The target is UPF0102 protein Amico_1525 from Aminobacterium.

Target sequence: MDHVALGRWGEETASAFLQKKGWRIIERNVSFPRGELDIVAMDKKELVIVEVRTRSVGRIMPPEESVGPVKIRRLIRTGFLYIDQVQWSGIWRIDLVGITCHNNMSSYTVKHYSDITNGMMLS

Starting nanobody, numbered sequentially along the chain: QVQLVESGGGLVQAGGSLRLSCVVSGSTSSRATMGWYRQAPGKQRELVAAIKSDGGTIYVDSVKGRFTISKDNAKKTVYLQMNSLKPEDTADYFCNLYDLASEPIVVWGQGTQVTVSS

Co-folded model of the target and the binder:
């Protein structure tokens, strides 16, 4: 499985996982000149930007540990651009969904990390 | 049901101008926002400009001073005036609409091609 196919599968898997939690997927793969958003969804009244990270079993680092400070800053900036563009005035946050794929995608684990920016306290 | 139809694309020489139009059909709330995105071959579709429900505008740095987004509420039309066009502006241009006042609505047009020759 190449990285592009794994990434697409990961985003599909994350989307299905969130829908099973009762979330409504608003859109996917929103691009701006300096960044992109993987999934934008509604969790009840909250707008949630979801970063998706997918790894194969046997990697040294779990998917959630691959989201470092630089990526988080880009997510926050891109998130503010999205929020401003759509004029969302409600509560919003950024979550992470980490997917570990086991042997050709026949099995996988999903970990969901809520509010990875600690309510905009990043710097 | 909301639909968006773009027009005004075409072939133009570098330094030239084009005006894109996006006609909205269907009902939207007073909080709807609209924007223009573009997609060059092999690249992701990305924001160019947006006009918010209060009339405020957003532009990406690469088009500031050259592009102007505006709307005509009587015609239910959003425009993108593109001046001082450059070859790097060549792309499919897509209109979109967000209406998140109650049930989220996200709508995209089918696109209009802009080609800027040197």
């Amino acid at each position: 499985m190449d990285h592009v196919a794994l990434g697409r599968w990961g985003e599909e898997t994350a989307s299905a996982f969130l829908q099973k939690k009762g979330w409504r997927i608003i859109e996917r793969n929103v691009s701006f000149p300096r960044g992109e958003l993987d999934i934008v969804a509604m969790d009840k009244k909250e707008l949630v930007i979801v970063e998706v990270r997918t790894r194969s079993v046997g990697r040294i680092m779990p998917p959630e540990e691959s989201v470092g400070p630089v990526k988080i800053r880009r997510l926050i900036r891109t998130g503010f651009l999205y929020i401003d563009q759509v004029q969302w005035s409600g509560i919003w946050r950024i979550d992470l969904v980490g997917i570990t794929c086991h042997n050709n995608m026949s099995s996988y684990t999903v970990k969901h990390y809520s509010d990875i920016t600690n309510g905009m306290m990043l710097s | 049901q909301v639909q968006l139809v773009e027009s005004g694309g075409g072939l133009v020489q570098a330094g030239g101008s084009l005006r894109l139009s996006c006609v909205v059909s269907g009902s939207t709330s007073s909080r709807a926002t609209m924007g223009w995105y573009r997609q060059a071959p092999g690249k992701q579709r990305e924001l160019v400009a947006a006009i918010k429900s209060d009339g405020g505008t957003i532009y990406v740095d690469s088009v500031k001073g050259r592009f102007t987004i505006s709307k005509d509420n009587a015609k239910k039309t959003v425009y993108l005036q593109m001046n001082s066009l450059k070859p790097e502006d060549t792309a499919d241009y897509f209109c979109n609409l967000y209406d998140l006042a109650s049930e989220p609505i996200v709508v995209w047009g089918q696109g209009t091609q802009v080609t800027v020759s040197s």

All structures and binding effects here are computed estimates that only experiments could confirm.

Step 1 makes the substitutions R31M/D54A in the nanobody. Arg31 in CDR1 hydrogen bonds to the backbone of target Gln87, which Asp54 in CDR2 only grazes. The variant is predicted to bind much more weakly, with no reliable binding mode, so the starting design remains the current lead. Methionine cannot replace arginine's hydrogen bond, which may matter, but the alanine could also contribute.

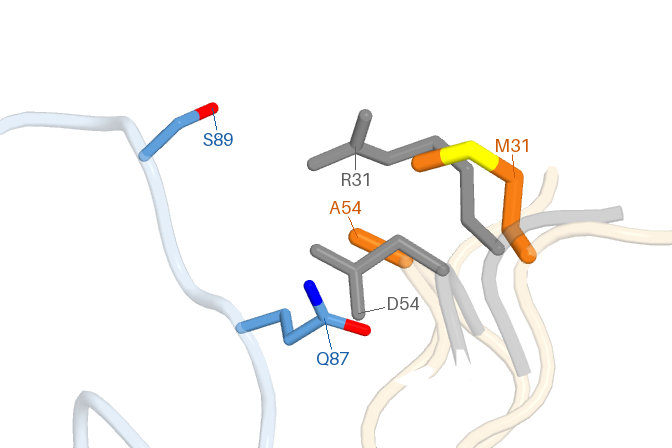
R31M/D54A overlaid on the earlier pose near target Gln87 and Ser89, with old side chains gray, new ones orange and target residues blue. Throughout, dashed lines are the polar contacts of just the one model drawn; some don't hold up in repeat predictions, and the text doesn't count them.

Step 2 tries D54N/E103Q. Asp54 lies at the edge of target Gln87, while Glu103 in CDR3 forms a salt bridge with target Arg24. Predicted binding is far weaker, and the placement becomes uncertain. Both substitutions turn an acid into a neutral amide, and losing the charge opposite Arg24 seems the likelier cost.

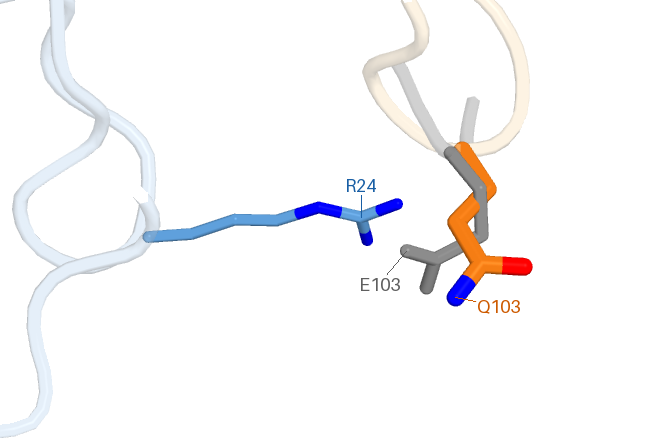
E103Q beside target Arg24.

In step 3, I58L/P104H changes CDR2 Ile58, which rests against target Asp84 and Gln85, and CDR3 Pro104, which lies on target Arg24 and Ile26. This pair is predicted to bind much more weakly and has no dependable pose. Histidine gives up proline's compact, rigid ring and leucine branches differently from isoleucine, so either could spoil the fit.

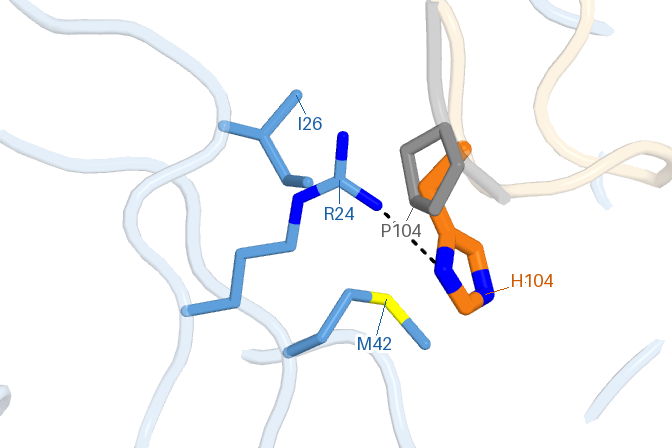
P104H with target Arg24, Ile26 and Met42.

Step 4 is A50H/S53D, both in CDR2. Ala50 touches target Gln85, and Ser53 hydrogen bonds to target Gln87 through both backbone and side chain. The result is predicted to bind far more weakly, without a clear docking position. Histidine may be too large for alanine's space, and aspartate lacks serine's hydrogen bond donor.

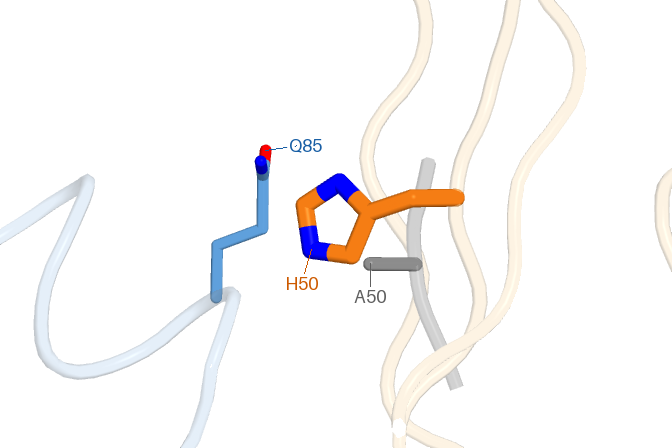
A50H next to target Gln85.

Step 5, I58T/E103Y, replaces the isoleucine against target Asp84 and Gln85 and the glutamate paired with target Arg24. Much weaker binding is predicted, and no convincing complex emerges. Threonine offers less nonpolar surface, while tyrosine cannot form the salt bridge, so there are plausible costs at both sites.

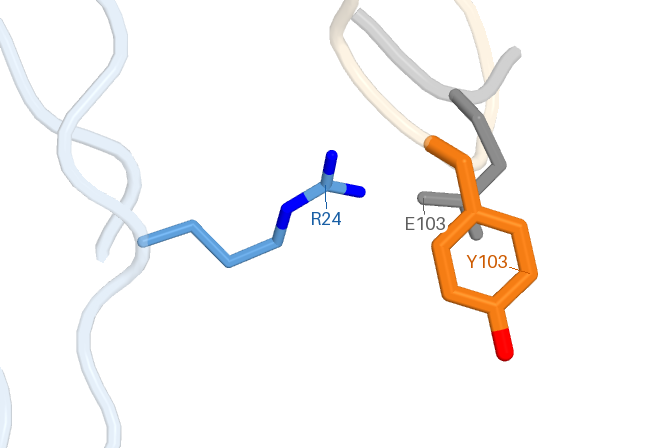
E103Y beside target Arg24.

Step 6 alters the same two contacts with I58H/E103Q. This variant is also predicted to bind much more weakly, with its position unresolved. Every removal of Glu103 has gone this way, suggesting that its charge matters, although a second substitution has always been present.

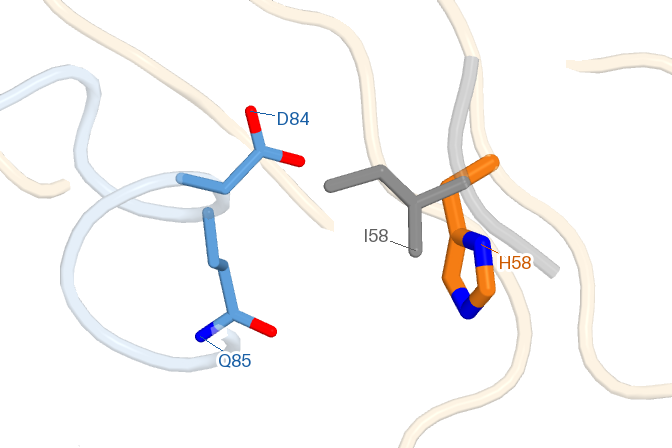
I58H with target Asp84 and Gln85.

Step 7 introduces R31K/Y98R. Arg31 bonds to the backbone of target Gln87, and Tyr98 in CDR3 hydrogen bonds to target Glu27 while lying against Glu27, Tyr82 and Val86. The design is predicted to bind more tightly and becomes the current lead.

Arg98 keeps that packing and forms a salt bridge with Glu27, while Lys31 hydrogen bonds to target Ser89. Nanobody Thr33 and Lys52 now pack against target Gln85, and Val106 against Glu27, although framework Gln44 loses its hydrogen bonds to target Ser31 and Glu36. Arginine probably suits position 98 because its long stem covers nonpolar surface while its tip meets an acid. Its share of the gain cannot be separated from that of Lys31.

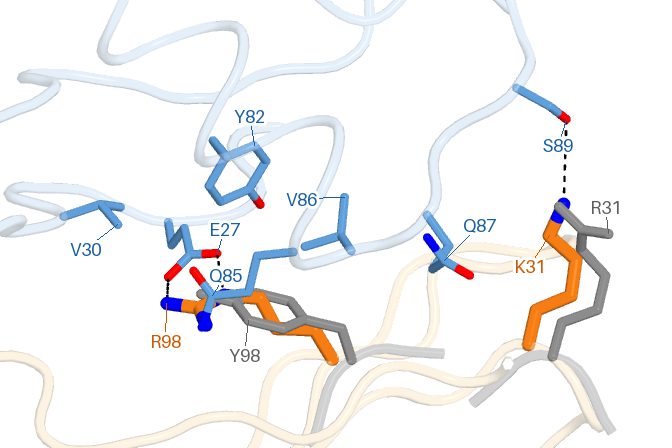
Y98R and R31K among target Glu27, Tyr82, Val86, Gln87 and Ser89.

Step 8 applies T33L/D54N to the new lead. Thr33 in CDR1 hydrogen bonds to the backbone of target Gln85 and fits against Gln85, Val86 and Gln87, while Asp54 skims Gln87. Binding is predicted to be far weaker, and the pose cannot be trusted. Leucine may be too bulky so near the target backbone, though D54N was also part of the setback in step 2.

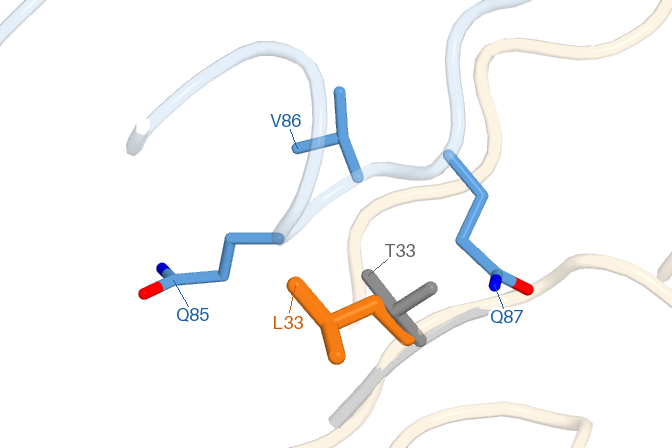
T33L against target Gln85, Val86 and Gln87.

Step 9 tests T33S/K52N. Thr33 has the contacts just described, and Lys52 in CDR2 forms a salt bridge with target Asp84 and lies along Asp84, Gln85 and Gln87. Tighter binding is predicted, making this the current lead.

Ser33 retains the backbone hydrogen bond and packing at Gln85. Asn52 hydrogen bonds to both the backbone and side chain of Asp84 and still touches Gln85. The framework contacts shift too: Leu47 gains contacts with target Ser31 and Pro33, while the hydrogen bonds from Arg45 to Ser31 and Tyr37 to Gln85 disappear, as does Ile58's packing against Gln85. The shorter side chains may let the loops settle more comfortably against the target, enough to offset the lost salt bridge.

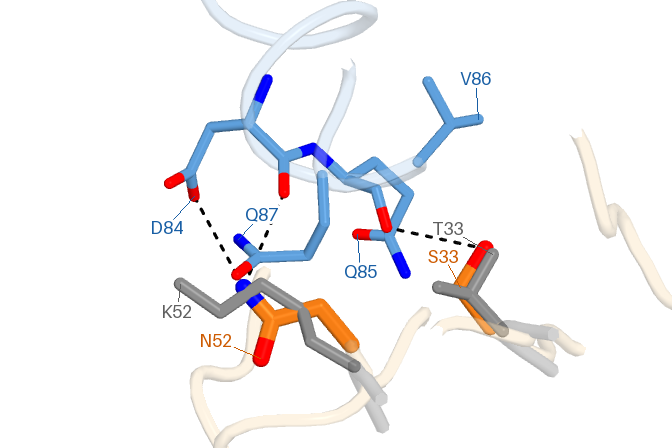
K52N and T33S alongside target Asp84, Gln85, Val86 and Gln87.

Step 10 is I51L/R98S. The backbone of CDR2 Ile51 hydrogen bonds to target Gln85, and Arg98 spans target Glu27, Tyr82 and Val86. Compared with the current lead, it is predicted to bind much more weakly and finds no well-defined pose. Serine has neither arginine's reach nor its charge, a likely cost on top of any from Leu51.

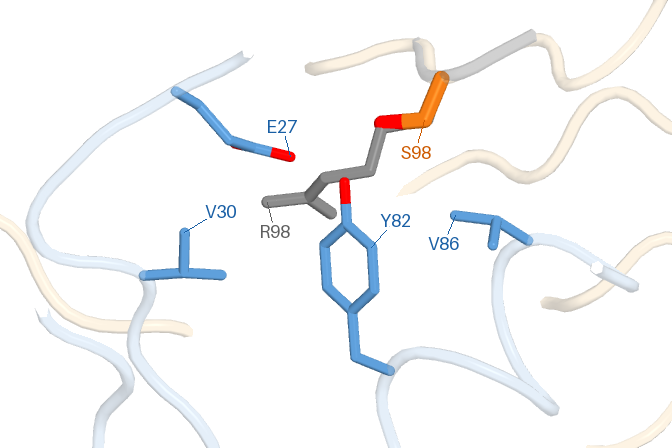
R98S overlaid on the earlier pose, with target Glu27, Val30, Tyr82 and Val86.

For step 11, I51S/P104K changes the isoleucine whose backbone meets target Gln85 and the proline against target Arg24 and Ile26. The prediction is far weaker binding, with the arrangement left in doubt. Lysine would bring a positive charge near Arg24, and serine may support CDR2 less well than isoleucine.

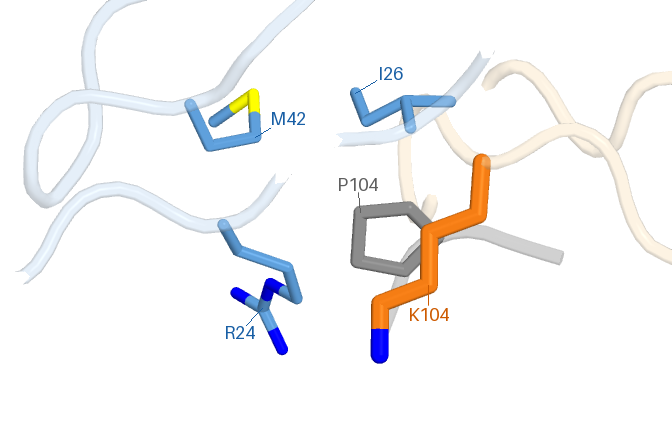
P104K overlaid on the earlier pose, near target Arg24, Ile26 and Met42.

Step 12 combines I51L/N52R. Ile51 supplies a backbone hydrogen bond to target Gln85, while Asn52 bonds to target Asp84 and touches Gln85. The variant is predicted to bind more weakly, so the current lead stands.

Leu51 makes no consistent target contact. Arg52 behaves like the original lysine, forming a salt bridge with Asp84 and lying along Asp84, Gln85 and Gln87. Nanobody Tyr37 and Ile58 regain their Gln85 contacts, but Ser33 loses its packing there and Leu47 gives up its new contacts with target Ser31. This partial reversal of step 9 suggests that a short polar residue fits position 52 better than a long basic one, though Leu51 may share the blame.

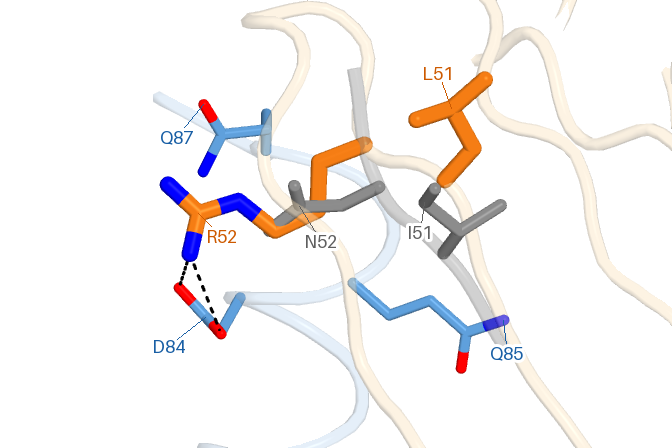
N52R and I51L near target Asp84, Gln85 and Gln87.

Step 13 makes S33G/D54R. Ser33 touches target Gln85 and bonds to its backbone, while Asp54 has only a glancing contact with target Gln87. This design is predicted to bind more tightly and takes over as the current lead.

Arg54 lies against Gln87 and hydrogen bonds to it, whereas Gly33 hardly meets Gln85. A backbone hydrogen bond to Gln85 appears at nanobody Met34 as the one from Ile51 is lost, and Tyr37 now bonds to the backbone of target Ser31. Arginine probably offers reach that aspartate, alanine and asparagine lack, and glycine may make room for the backbone contact next door. Either could account for the gain.

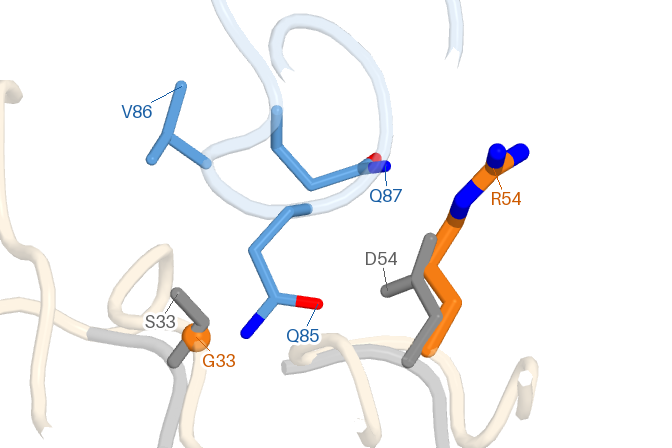
S33G and D54R beside target Gln85, Val86 and Gln87.

Step 14 tries P104Y/V106L in CDR3, where Pro104 contacts target Arg24 and Ile26 and Val106 contacts target Glu27. Much weaker binding is predicted, with no credible pose. Both replacements are larger and may crowd the loop against the target's strand.

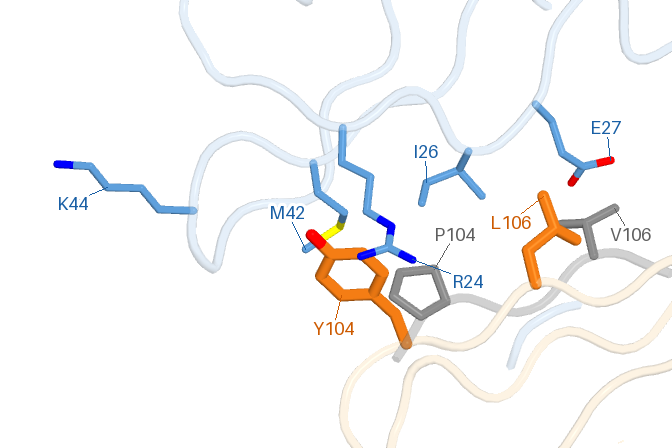
P104Y and V106L with target Arg24, Ile26, Glu27, Met42 and Lys44.

Step 15 is I58F/R98A. Ile58 now sits against target Phe32, and Arg98 still pairs with target Glu27 and covers Tyr82 and Val86. The variant is predicted to bind far more weakly and cannot be placed reliably. As with serine, a short residue at position 98 probably forfeits both packing and charge pairing, and phenylalanine may fit poorly at 58.

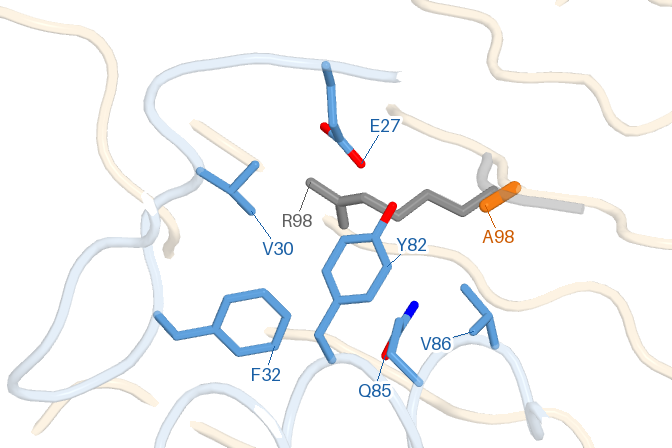
R98A overlaid on the earlier pose, with target Glu27, Phe32, Tyr82, Gln85 and Val86.

The best design overall comes from step 13 and carries R31K/T33G/K52N/D54R/Y98R relative to the start. It is predicted to bind much more tightly than the starting nanobody, with a confidently modelled interface.

Final sequence: QVQLVESGGGLVQAGGSLRLSCVVSGSTSSKAGMGWYRQAPGKQRELVAAINSRGGTIYVDSVKGRFTISKDNAKKTVYLQMNSLKPEDTADYFCNLRDLASEPIVVWGQGTQVTVSS

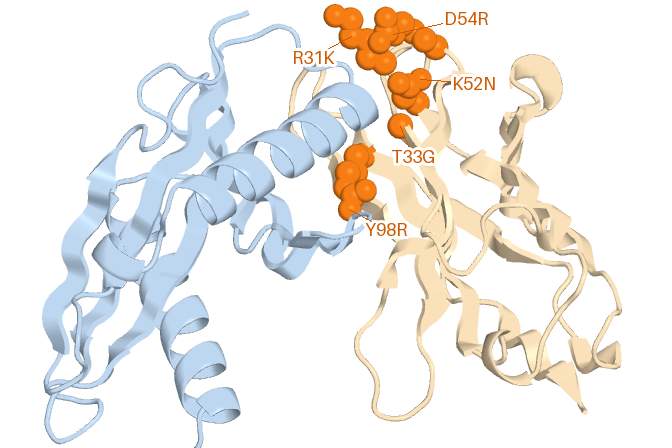
The final complex, with the target pale blue, the nanobody pale orange and side chains that differ from the start as orange spheres.

Against this target, the predictions favor a CDR3 that matches the charges on the strand carrying Arg24 and Glu27. That means an acid at nanobody position 103 and a long basic side chain at 98, which also covers target Tyr82 and Val86. Compact Pro104 and Val106 pack beside them, and Leu100 supplies nonpolar contact with target Ile26, Val86 and Trp88.

Around target Asp84 to Gln87, the predictions favor a very small residue at nanobody position 33, a short hydrogen bonding one at 52, and long basic ones at 31 and 54 that reach Gln87. Nanobody Tyr37, Leu47, Ile58 and Val60 cover target Ser31 to Pro33, and Asp61 pairs with target Arg34, although nearby Lys64 presents a like charge.

The changes to avoid appear to be removing the charge at 103, shortening 98, adding bulk at 33 or 104, and replacing Ile51 or Ile58. Since all substitutions came in pairs, these preferences are inferences rather than isolated effects.